# Replacements in an antibody Fv against a Paenibacillus WYL domain-containing protein

An isoleucine on a β-strand of the target, a WYL domain-containing protein from Paenibacillus, sits at the centre of the modelled site. Heavy-chain (HC) residues surround its side chain, while the light chain (LC) hydrogen-bonds to its backbone. All structures and binding outcomes here are computed predictions, not assay results.

Target sequence: MRMAMGQIIEIVYLDKAGKITQRKIEVLAIRDGRIRATCLTAGAPRVFLLSNILAWHPVRGQKYA

Starting Fv: VH: QVQLVQSGAEVKKPGASVKVSCKASGYTFTDSIIHWVRQAPGQGLEWIGYIVPEKGISYYNQKFKNRVTMTRDTSTSTAYMELSRLRSEDTAVYYCARSRIDPRIRLLALDIWGQGTTLTVSS VL: DIQMTQSPSSLSASVGDRVTITCKASQSLDYNGHTYLNWYQQKPGKAPKLLIYAASTLQSGVPSRFSGSGSGTDFTLTISPVQAEDFATYYCQQGYNGTVTFGAGTKLELK

In silico complex, binder last:
């Protein structure tokens, strides 16, 4: 299973402060080692570094049938 | 077979520093997180912080942020914790412990512990 | 900062008893259908041992007389029946939001 645009995933993310956080995100774009996403936990757009995703898992978040 | 083995007991004077080691074996060192937890005599468990061995990045309990440094050497699968400006209340057993990186249920559950390193700080 | 309140601080029991230890978090430990509450056993002179993770899942090798329950802020560890080797100190621990906090511990003593 690979990350794709429109997919909802849960990530374990290493943030700028060195803190390990867990977030549900909707992938909007993947480019140049970055994920532009909506952070569904915060309800806001955000950019994540692929290199700082320590683990991830698809969520069964079907947007359309 | 999965284990964490720590360095031996230390006796220090106030104002000194100590560096404790924690060697991992039986698993891929960079696939997990190494925490440090201490326990003063007769007291409970106190979390100091962790290091992410893959990145070498640490996160500290605010109480210790100005006195602790966590490092690692991936070539020897060893984590280190250095505590500076020691005082008598730093007398404790210091544990390293592993947590796995699992987004679903196990994040920051400490499933493997080292045997502990006793630090005595006395004048 | 998540505070963990554990009760009682100690209790006495006989072999064969059912004992219950509680843990209360200052905020919910639930996230995306997961609960970030763990339980540990510690015997004198030994490192803690993980018993239960995710509030109710037994760690491998842990006897089924240990069980965990609860969600949100309120959690319970139950030992039934208590065995001689179960006299120890028990800790709850939150692992929510990238930090770790332990409860103060509950010492289970032989009556």
């Amino acid at each position: 299973m690979r990350m794709a645009m429109g997919q909802i995933i849960e990530i374990v993310y290493l943030d700028k402060a060195g803190k390990i956080t867990q977030r549900k995100i909707e992938v909007l774009a993947i480019r140049d080692g970055r994920i532009r996403a909506t952070c569904l936990t915060a309800g806001a757009p955000r950019v994540f570094l692929l290199s700082n995703i320590l683990a991830w898992h698809p969520v069964r978040g079907q947007k359309y049938a | 077979q999965v284990q964490l083995v720590q360095s031996g007991a230390e006796v220090k004077k106030p104002g000194a520093s100590v560096k404790v080691s924690c060697k991992a074996s039986g698993y891929t060192f960079t696939d997990s997180i190494i925490h440090w937890v201490r326990q003063a005599p007769g007291q409970g468990l106190e979390w100091i912080g962790y290091i992410v061995p893959e990145k070498g990045i640490s996160y500290y309990n605010q109480k210790f942020k100005n006195r602790v440094t966590m490092t690692r050497d991936t070539s020897t699968s060893t984590a280190y914790m250095e505590l500076s400006r020691l005082r008598s209340e730093d007398t404790a057993v210091y544990y390293c412990a592993r947590s796995r990186i699992d987004p679903r249920i196990r994040l920051l559950a400490l499933d493997i512990w080292g045997q502990g390193t006793t630090l005595t700080v006395s004048s | 900062d998540i505070q963990m309140t554990q009760s009682p601080s100690s209790l006495s029991a006989s072999v064969g008893d059912r004992v219950t230890i509680t843990c209360k978090a200052s905020q919910s430990l639930d996230y995306n259908g997961h609960t970030y509450l763990n339980w540990y056993q510690q015997k004198p002179g030994k490192a803690p041992k993980l018993l239960i993770y995710a509030a109710s899942t037994l760690q491998s090798g842990v006897p089924s007389r240990f069980s965990g329950s609860g969600s949100g802020t309120d959690f319970t560890l139950t030992i039934s029946p208590v065995q001689a080797e179960d006299f120890a100190t028990y800790y709850c621990q939150q692992g929510y939001n990238g930090t770790v906090t332990f409860g103060a511990g509950t010492k289970l003593e032989l009556k």

Numbering is sequential along each chain. Binder residues carry HC or LC, and unprefixed residues, such as that isoleucine, Ile20, belong to the target. Each trial builds on and is compared with the current lead, the best design so far.

## HC p.Arg104Lys

HC p.Arg104Lys, in CDR-H3, is computed to be neutral and is not retained. Arginine hydrogen-bonds to His57 and rests against it, whereas lysine keeps only the packing. The hydrogen bond therefore seems to contribute little.

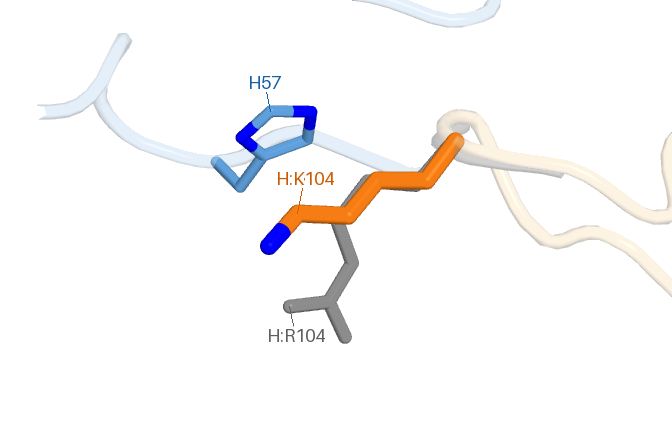
HC p.Arg104Lys beside His57, with the old side chain gray, the new one orange and the target blue. The close-ups each come from a single predicted structure, whose polar contacts are dashed; the text counts only contacts that most of the models share.

## HC p.Leu107Pro

Computed to be favorable, HC p.Leu107Pro gives a new current lead. Both side chains contact Val12 and Ile20, so contacts alone do not explain the gain. Proline restricts the backbone and may steady CDR-H3 while preserving a nonpolar surface.

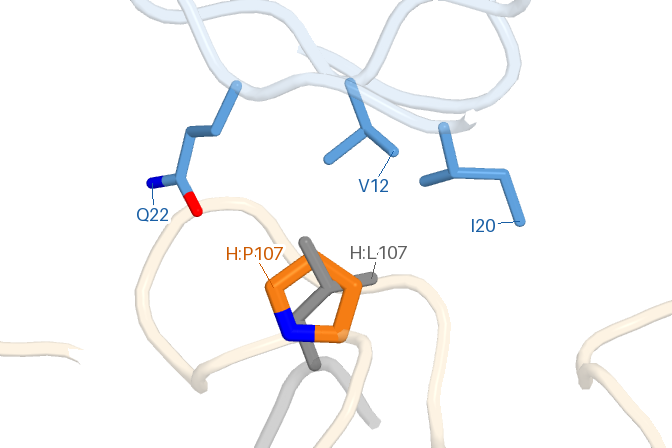
HC p.Leu107Pro with Val12, Ile20 and Gln22.

## HC p.Lys55Tyr

In CDR-H2, HC p.Lys55Tyr is computed to be unfavorable. Lysine lies against Leu14 and hydrogen-bonds to the Ser51 backbone. Tyrosine keeps both interactions and adds packing with Ser51 and Leu54, while LC Tyr31 gains contact with Arg23. The extra contacts bring no net benefit, suggesting that lysine's charge or flexibility matters.

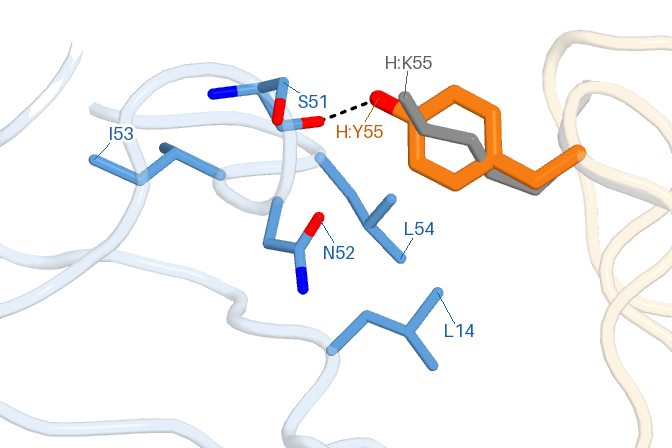
HC p.Lys55Tyr among Leu14, Ser51, Asn52 and Leu54.

## HC p.Lys55Leu

The replacement HC p.Lys55Leu is computed to be unfavorable. Leucine only grazes Leu14, Ser51 and Leu54, and its side chain cannot hydrogen-bond to Ser51. As with tyrosine, the loss of a long, flexible cation may be responsible.

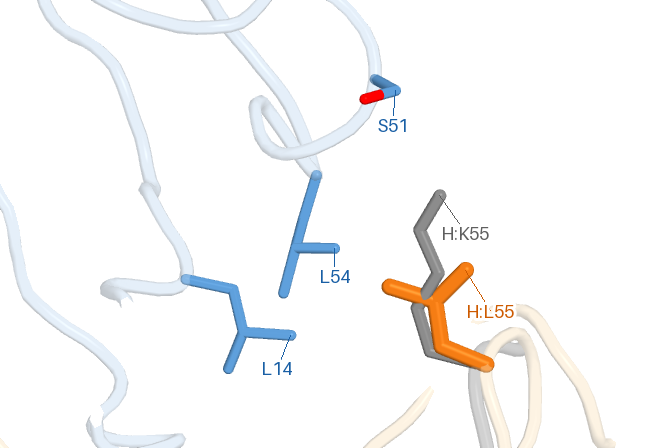
HC p.Lys55Leu with Leu14, Ser51 and Leu54.

## HC p.Tyr50Gln

With HC p.Tyr50Gln, predicted binding is essentially unchanged, and the current lead stands. This CDR-H2 tyrosine packs against Ile20 and hydrogen-bonds to the Gly18 and Ile20 backbones. Glutamine scarcely reaches Gly18, Lys19 or Ile20, so the contacts leave its tolerance unexplained.

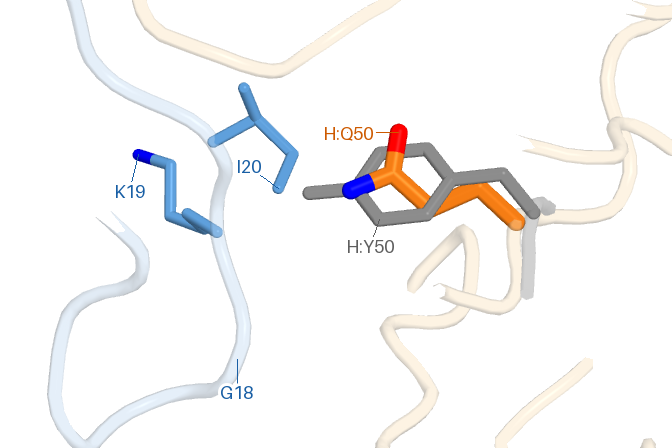
HC p.Tyr50Gln beside Gly18, Lys19 and Ile20.

## HC p.Asp102Tyr

HC p.Asp102Tyr is computed to be an unfavorable change in CDR-H3. Aspartate merely brushes Val12, and tyrosine does the same to Ala55. Nearby, HC Pro103 loses its packing with Glu10 and Val12 and its backbone hydrogen bond to Gln22, while HC Ile105 gains contact with Val12 and Gln22. The cost may come from a rearranged loop.

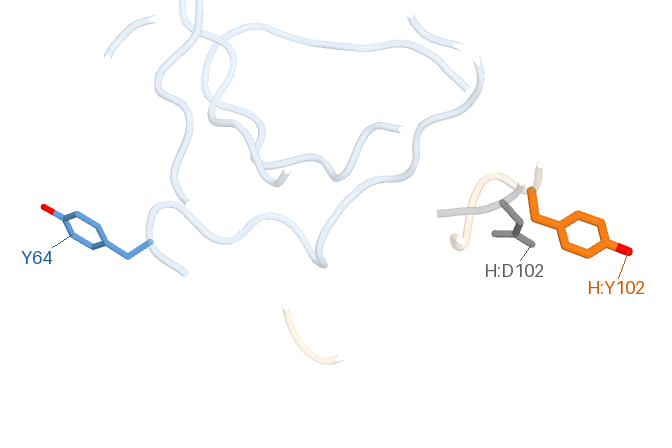
HC p.Asp102Tyr with the target's Tyr64.

## HC p.Lys55Trp + LC p.Asn32Tyr

Together, HC p.Lys55Trp + LC p.Asn32Tyr are computed to be strongly unfavorable. In the current lead, the lysine engages Leu14 and Ser51, while the CDR-L1 asparagine contacts Lys24 and hydrogen-bonds to Thr41. The variant cannot be placed reliably on the target. Two bulky rings may crowd the interface, but their effects cannot be separated.

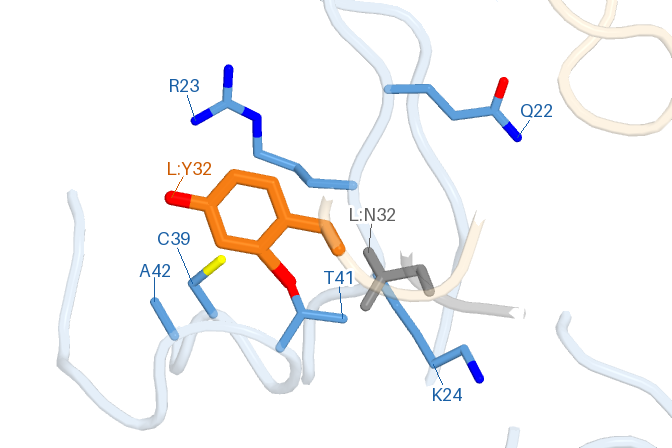
LC p.Asn32Tyr near Gln22, Arg23, Lys24 and Thr41.

## HC p.Ile57Trp

The effect of HC p.Ile57Trp is computed to be strongly unfavorable. This CDR-H2 isoleucine makes a nonpolar contact with Leu14. No dependable binding geometry emerges for tryptophan, so its contacts are unknown, although the indole may be too large for the space.

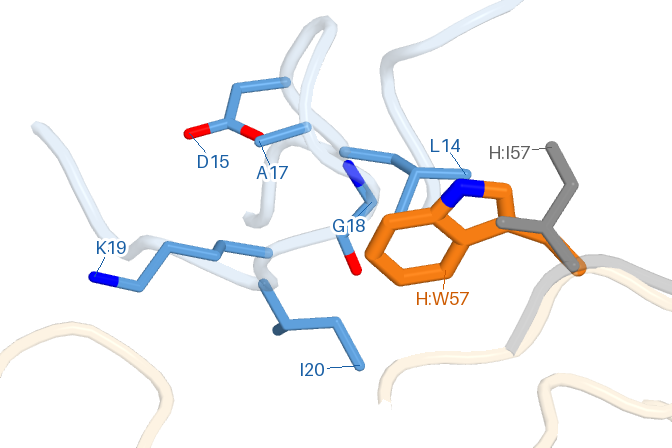
HC p.Ile57Trp laid onto the current lead's pose, near Leu14, Asp15, Gly18 and Ile20.

## HC p.Asp102Arg + LC p.Thr99Glu

The pair HC p.Asp102Arg + LC p.Thr99Glu is computed to be unfavorable. Neither original residue makes much contact. Arginine now packs against Ala55 and hydrogen-bonds to the Leu54 backbone, and the CDR-L3 glutamate forms a salt bridge with Lys19. However, HC Pro103 loses and HC Ile105 gains the same contacts as with HC p.Asp102Tyr. This recurrence suggests that aspartate supports the loop's shape, though neither replacement is tested alone.

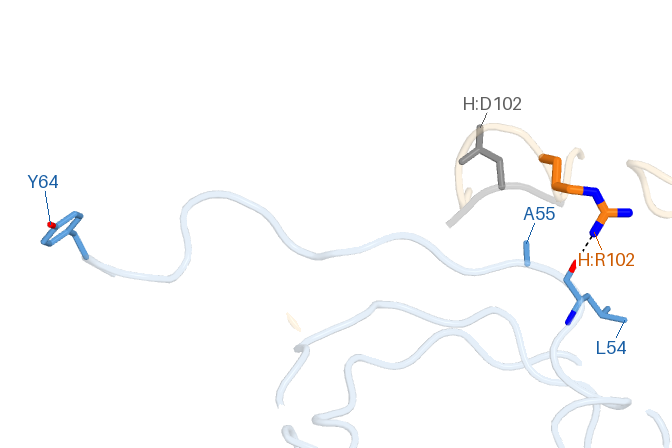
HC p.Asp102Arg with Leu54, Ala55 and Tyr64.

## HC p.Ile101Trp

Enlarging a CDR-H3 side chain through HC p.Ile101Trp is computed to be unfavorable. Isoleucine covers Val12, Leu54 and Ala55. Tryptophan retains the latter two and hydrogen-bonds to the Leu54 backbone, but loses Val12. A compact aliphatic group may fit this nonpolar patch better than a flat ring.

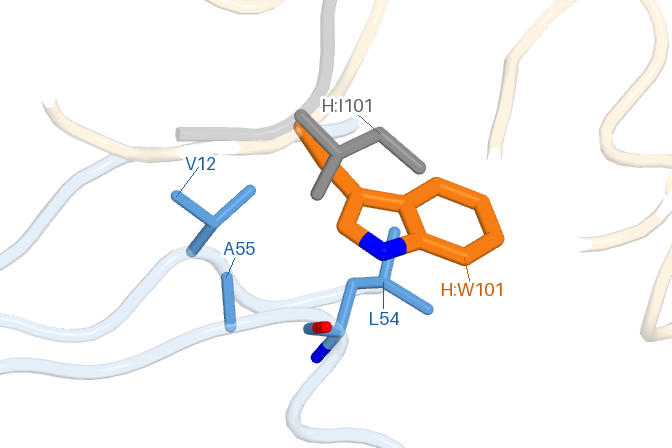
HC p.Ile101Trp beside Val12, Leu54 and Ala55.

## HC p.Tyr50Trp

HC p.Tyr50Trp is computed to be unfavorable by a large margin. Tyrosine engages Gly18 and Ile20, but the tryptophan complex is too uncertain to assign contacts. Since the smaller glutamine is tolerated, excess bulk is a likelier cause than lost hydrogen bonds.

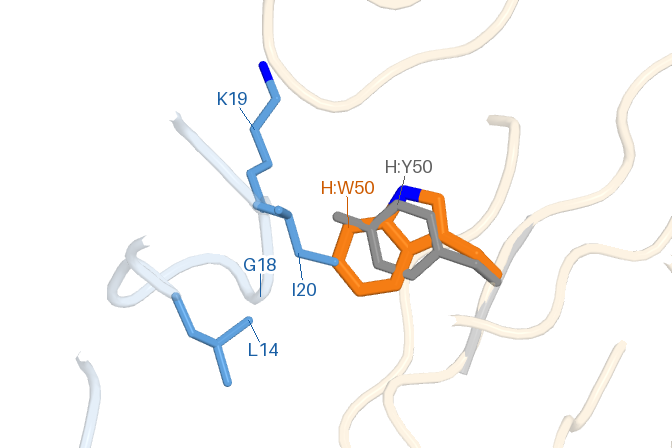
HC p.Tyr50Trp laid onto the current lead's pose, with Leu14, Gly18, Lys19 and Ile20.

## HC p.Glu54Arg

The CDR-H2 charge reversal HC p.Glu54Arg is computed to be favorable and joins HC p.Leu107Pro in the current lead. Glutamate hardly reaches the target's Leu54, whereas arginine lies against it and hydrogen-bonds to its backbone. HC Lys55 also gains a hydrogen bond to Asn52. Arginine's greater reach and its ability to donate to a backbone carbonyl plausibly explain the gain.

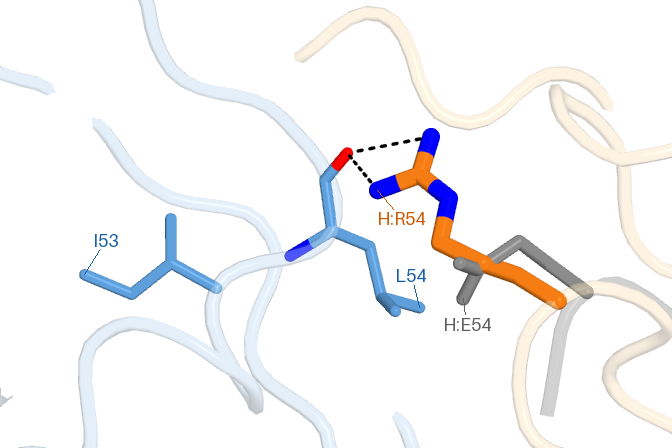
HC p.Glu54Arg with the target's Ile53 and Leu54.

## HC p.Tyr59Leu + HC p.Ile101Tyr

In combination, HC p.Tyr59Leu + HC p.Ile101Tyr are computed to be unfavorable. In CDR-H2, leucine keeps the original contact with Gly18 but loses Lys19. In CDR-H3, the new tyrosine keeps Leu54 but loses Ala55, and HC Pro103 loses Ala55 and Trp56. This thinner packing may outweigh new contacts of HC Val52 with Leu14 and LC Asn32 with Thr41, although the cost cannot be assigned to either replacement.

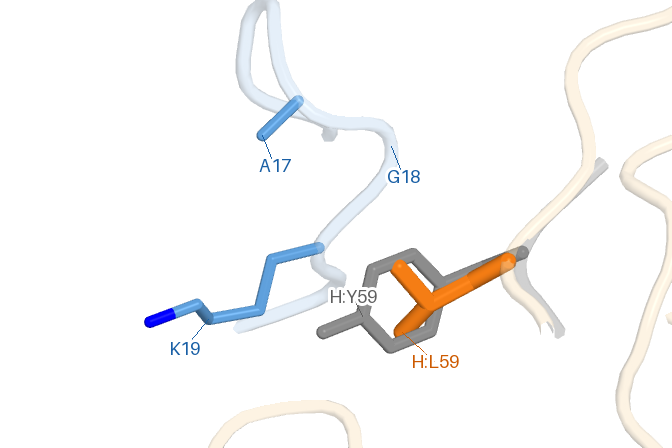
HC p.Tyr59Leu near Ala17, Gly18 and Lys19.

## HC p.Pro103Val + LC p.His34Tyr

This trial, HC p.Pro103Val + LC p.His34Tyr, is computed to be unfavorable. Proline touches Glu10, Val12, Ala55, Trp56 and His57, and its backbone hydrogen-bonds to Gln22. Valine retains only Glu10 and His57, and HC Pro107 loses Ile20. In CDR-L1, tyrosine preserves histidine's packing and hydrogen bond with Glu10 and adds contact with Gln22, while LC Asn32 gains a hydrogen bond to Glu10. The losses cluster in CDR-H3, which suggests, without isolating it, a role for the replaced proline.

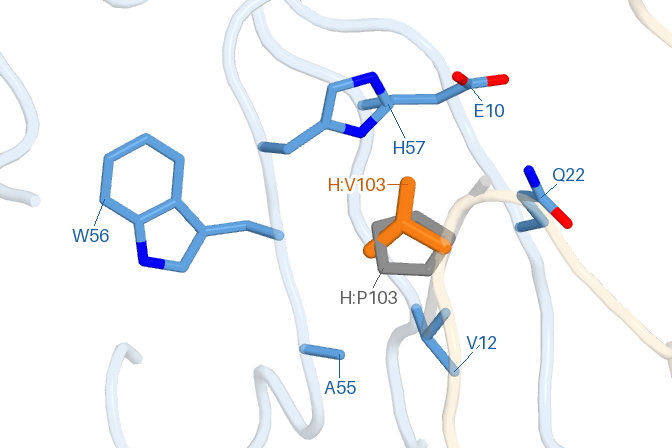
HC p.Pro103Val among Glu10, Val12, Gln22, Ala55, Trp56 and His57.

## HC p.Ile105Met

No appreciable change is computed for HC p.Ile105Met, which is not carried forward. Both side chains only skim Gln22, consistent with a peripheral position in CDR-H3. LC Asn32 gains a hydrogen bond to Thr41 without evident benefit.

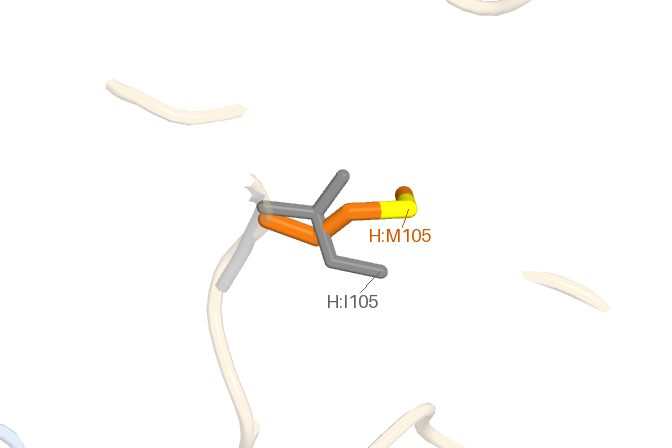
HC p.Ile105Met, with no target residue close enough to draw.

## LC p.Val100Ala

LC p.Val100Ala is computed to be neutral, leaving the current lead in place. Neither side chain at this CDR-L3 position contacts the target consistently, which probably explains the tolerance. The hydrogen bond between LC Asn32 and Thr41 appears here too.

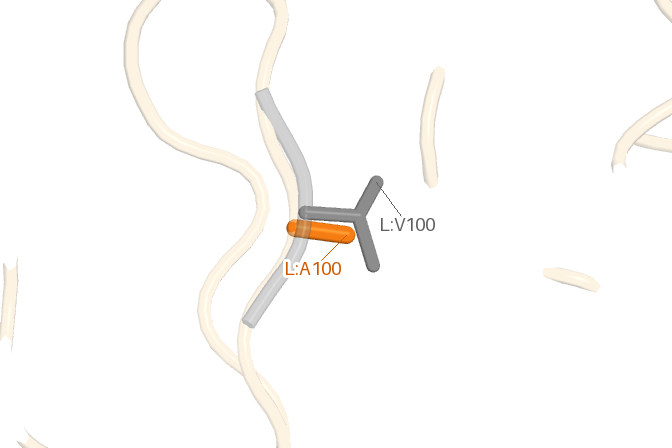
LC p.Val100Ala, with no target residue within drawing range.

## HC p.Arg106Ser + LC p.Tyr31Gln

HC p.Arg106Ser + LC p.Tyr31Gln is computed to be favorable, and both replacements are retained. In the current lead, the arginine and tyrosine only graze Gln22, although the tyrosine has broader contacts in the starting Fv. Serine makes no steady contact, while glutamine settles against Thr41. LC Asn32 gains hydrogen bonds to Thr41 and, through its own backbone, to Lys24, and LC His34 gains one to Gln22. Smaller side chains may let CDR-L1 sit closer to this polar surface, but neither replacement can be credited alone.

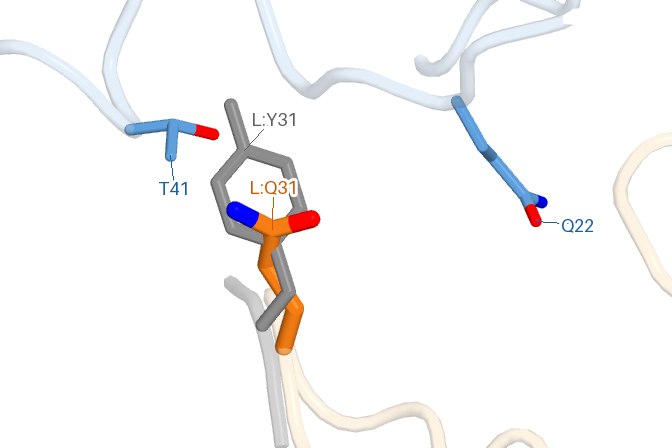
LC p.Tyr31Gln with Gln22 and Thr41.

## HC p.Glu54Arg + HC p.Arg106Ser + HC p.Leu107Pro + LC p.Tyr31Gln

The best design overall combines these four replacements. It is computed to be far more favorable than the starting Fv, and its interface is predicted with moderate confidence.

Final Fv: VH: QVQLVQSGAEVKKPGASVKVSCKASGYTFTDSIIHWVRQAPGQGLEWIGYIVPRKGISYYNQKFKNRVTMTRDTSTSTAYMELSRLRSEDTAVYYCARSRIDPRISPLALDIWGQGTTLTVSS VL: DIQMTQSPSSLSASVGDRVTITCKASQSLDQNGHTYLNWYQQKPGKAPKLLIYAASTLQSGVPSRFSGSGSGTDFTLTISPVQAEDFATYYCQQGYNGTVTFGAGTKLELK

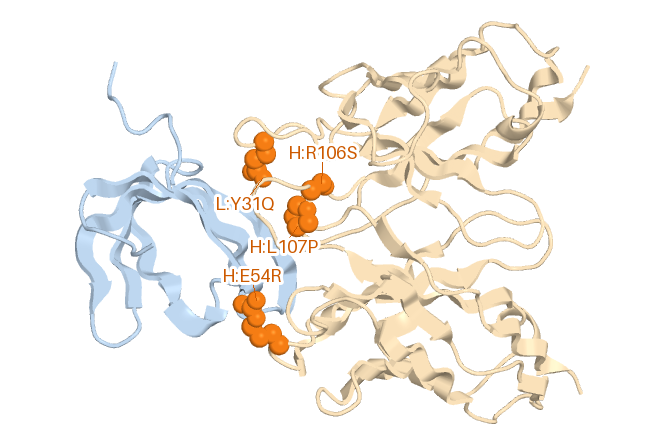
The final complex, with the target pale blue, the binder pale orange and side chains that differ from the start as orange spheres.

## What the predictions favor

The predictions favor compact nonpolar side chains over the target's strands. HC Ile33, HC Val52 and HC Pro107 surround Ile20, HC Ile57 meets Leu14, and HC Ile101 covers Leu54 and Ala55. HC Pro103 spans Val12 and Ala55 through His57, apparently supported by HC Asp102, while HC Tyr59 lies over Gly18 and Lys19.

Around this core, the models prefer long, cationic hydrogen-bond donors at HC 54 and HC 55, facing Ser51, Asn52 and Leu54. Modestly sized polar residues at LC 31, LC 32 and LC 34 suit Glu10, Gln22, Lys24 and Thr41. LC Tyr36 also hydrogen-bonds to Gln22, and the backbones of LC Asn97 and LC Gly98 engage Lys19 and Ile20.

Conservative replacements at HC 104, HC 105 and LC 100 are computed to be neutral, as is glutamine at HC 50. The predictions argue chiefly against added aromatic bulk at HC 50, HC 55, HC 57, HC 101 and HC 102, and against gaining new contacts at the expense of the packing around HC Pro103.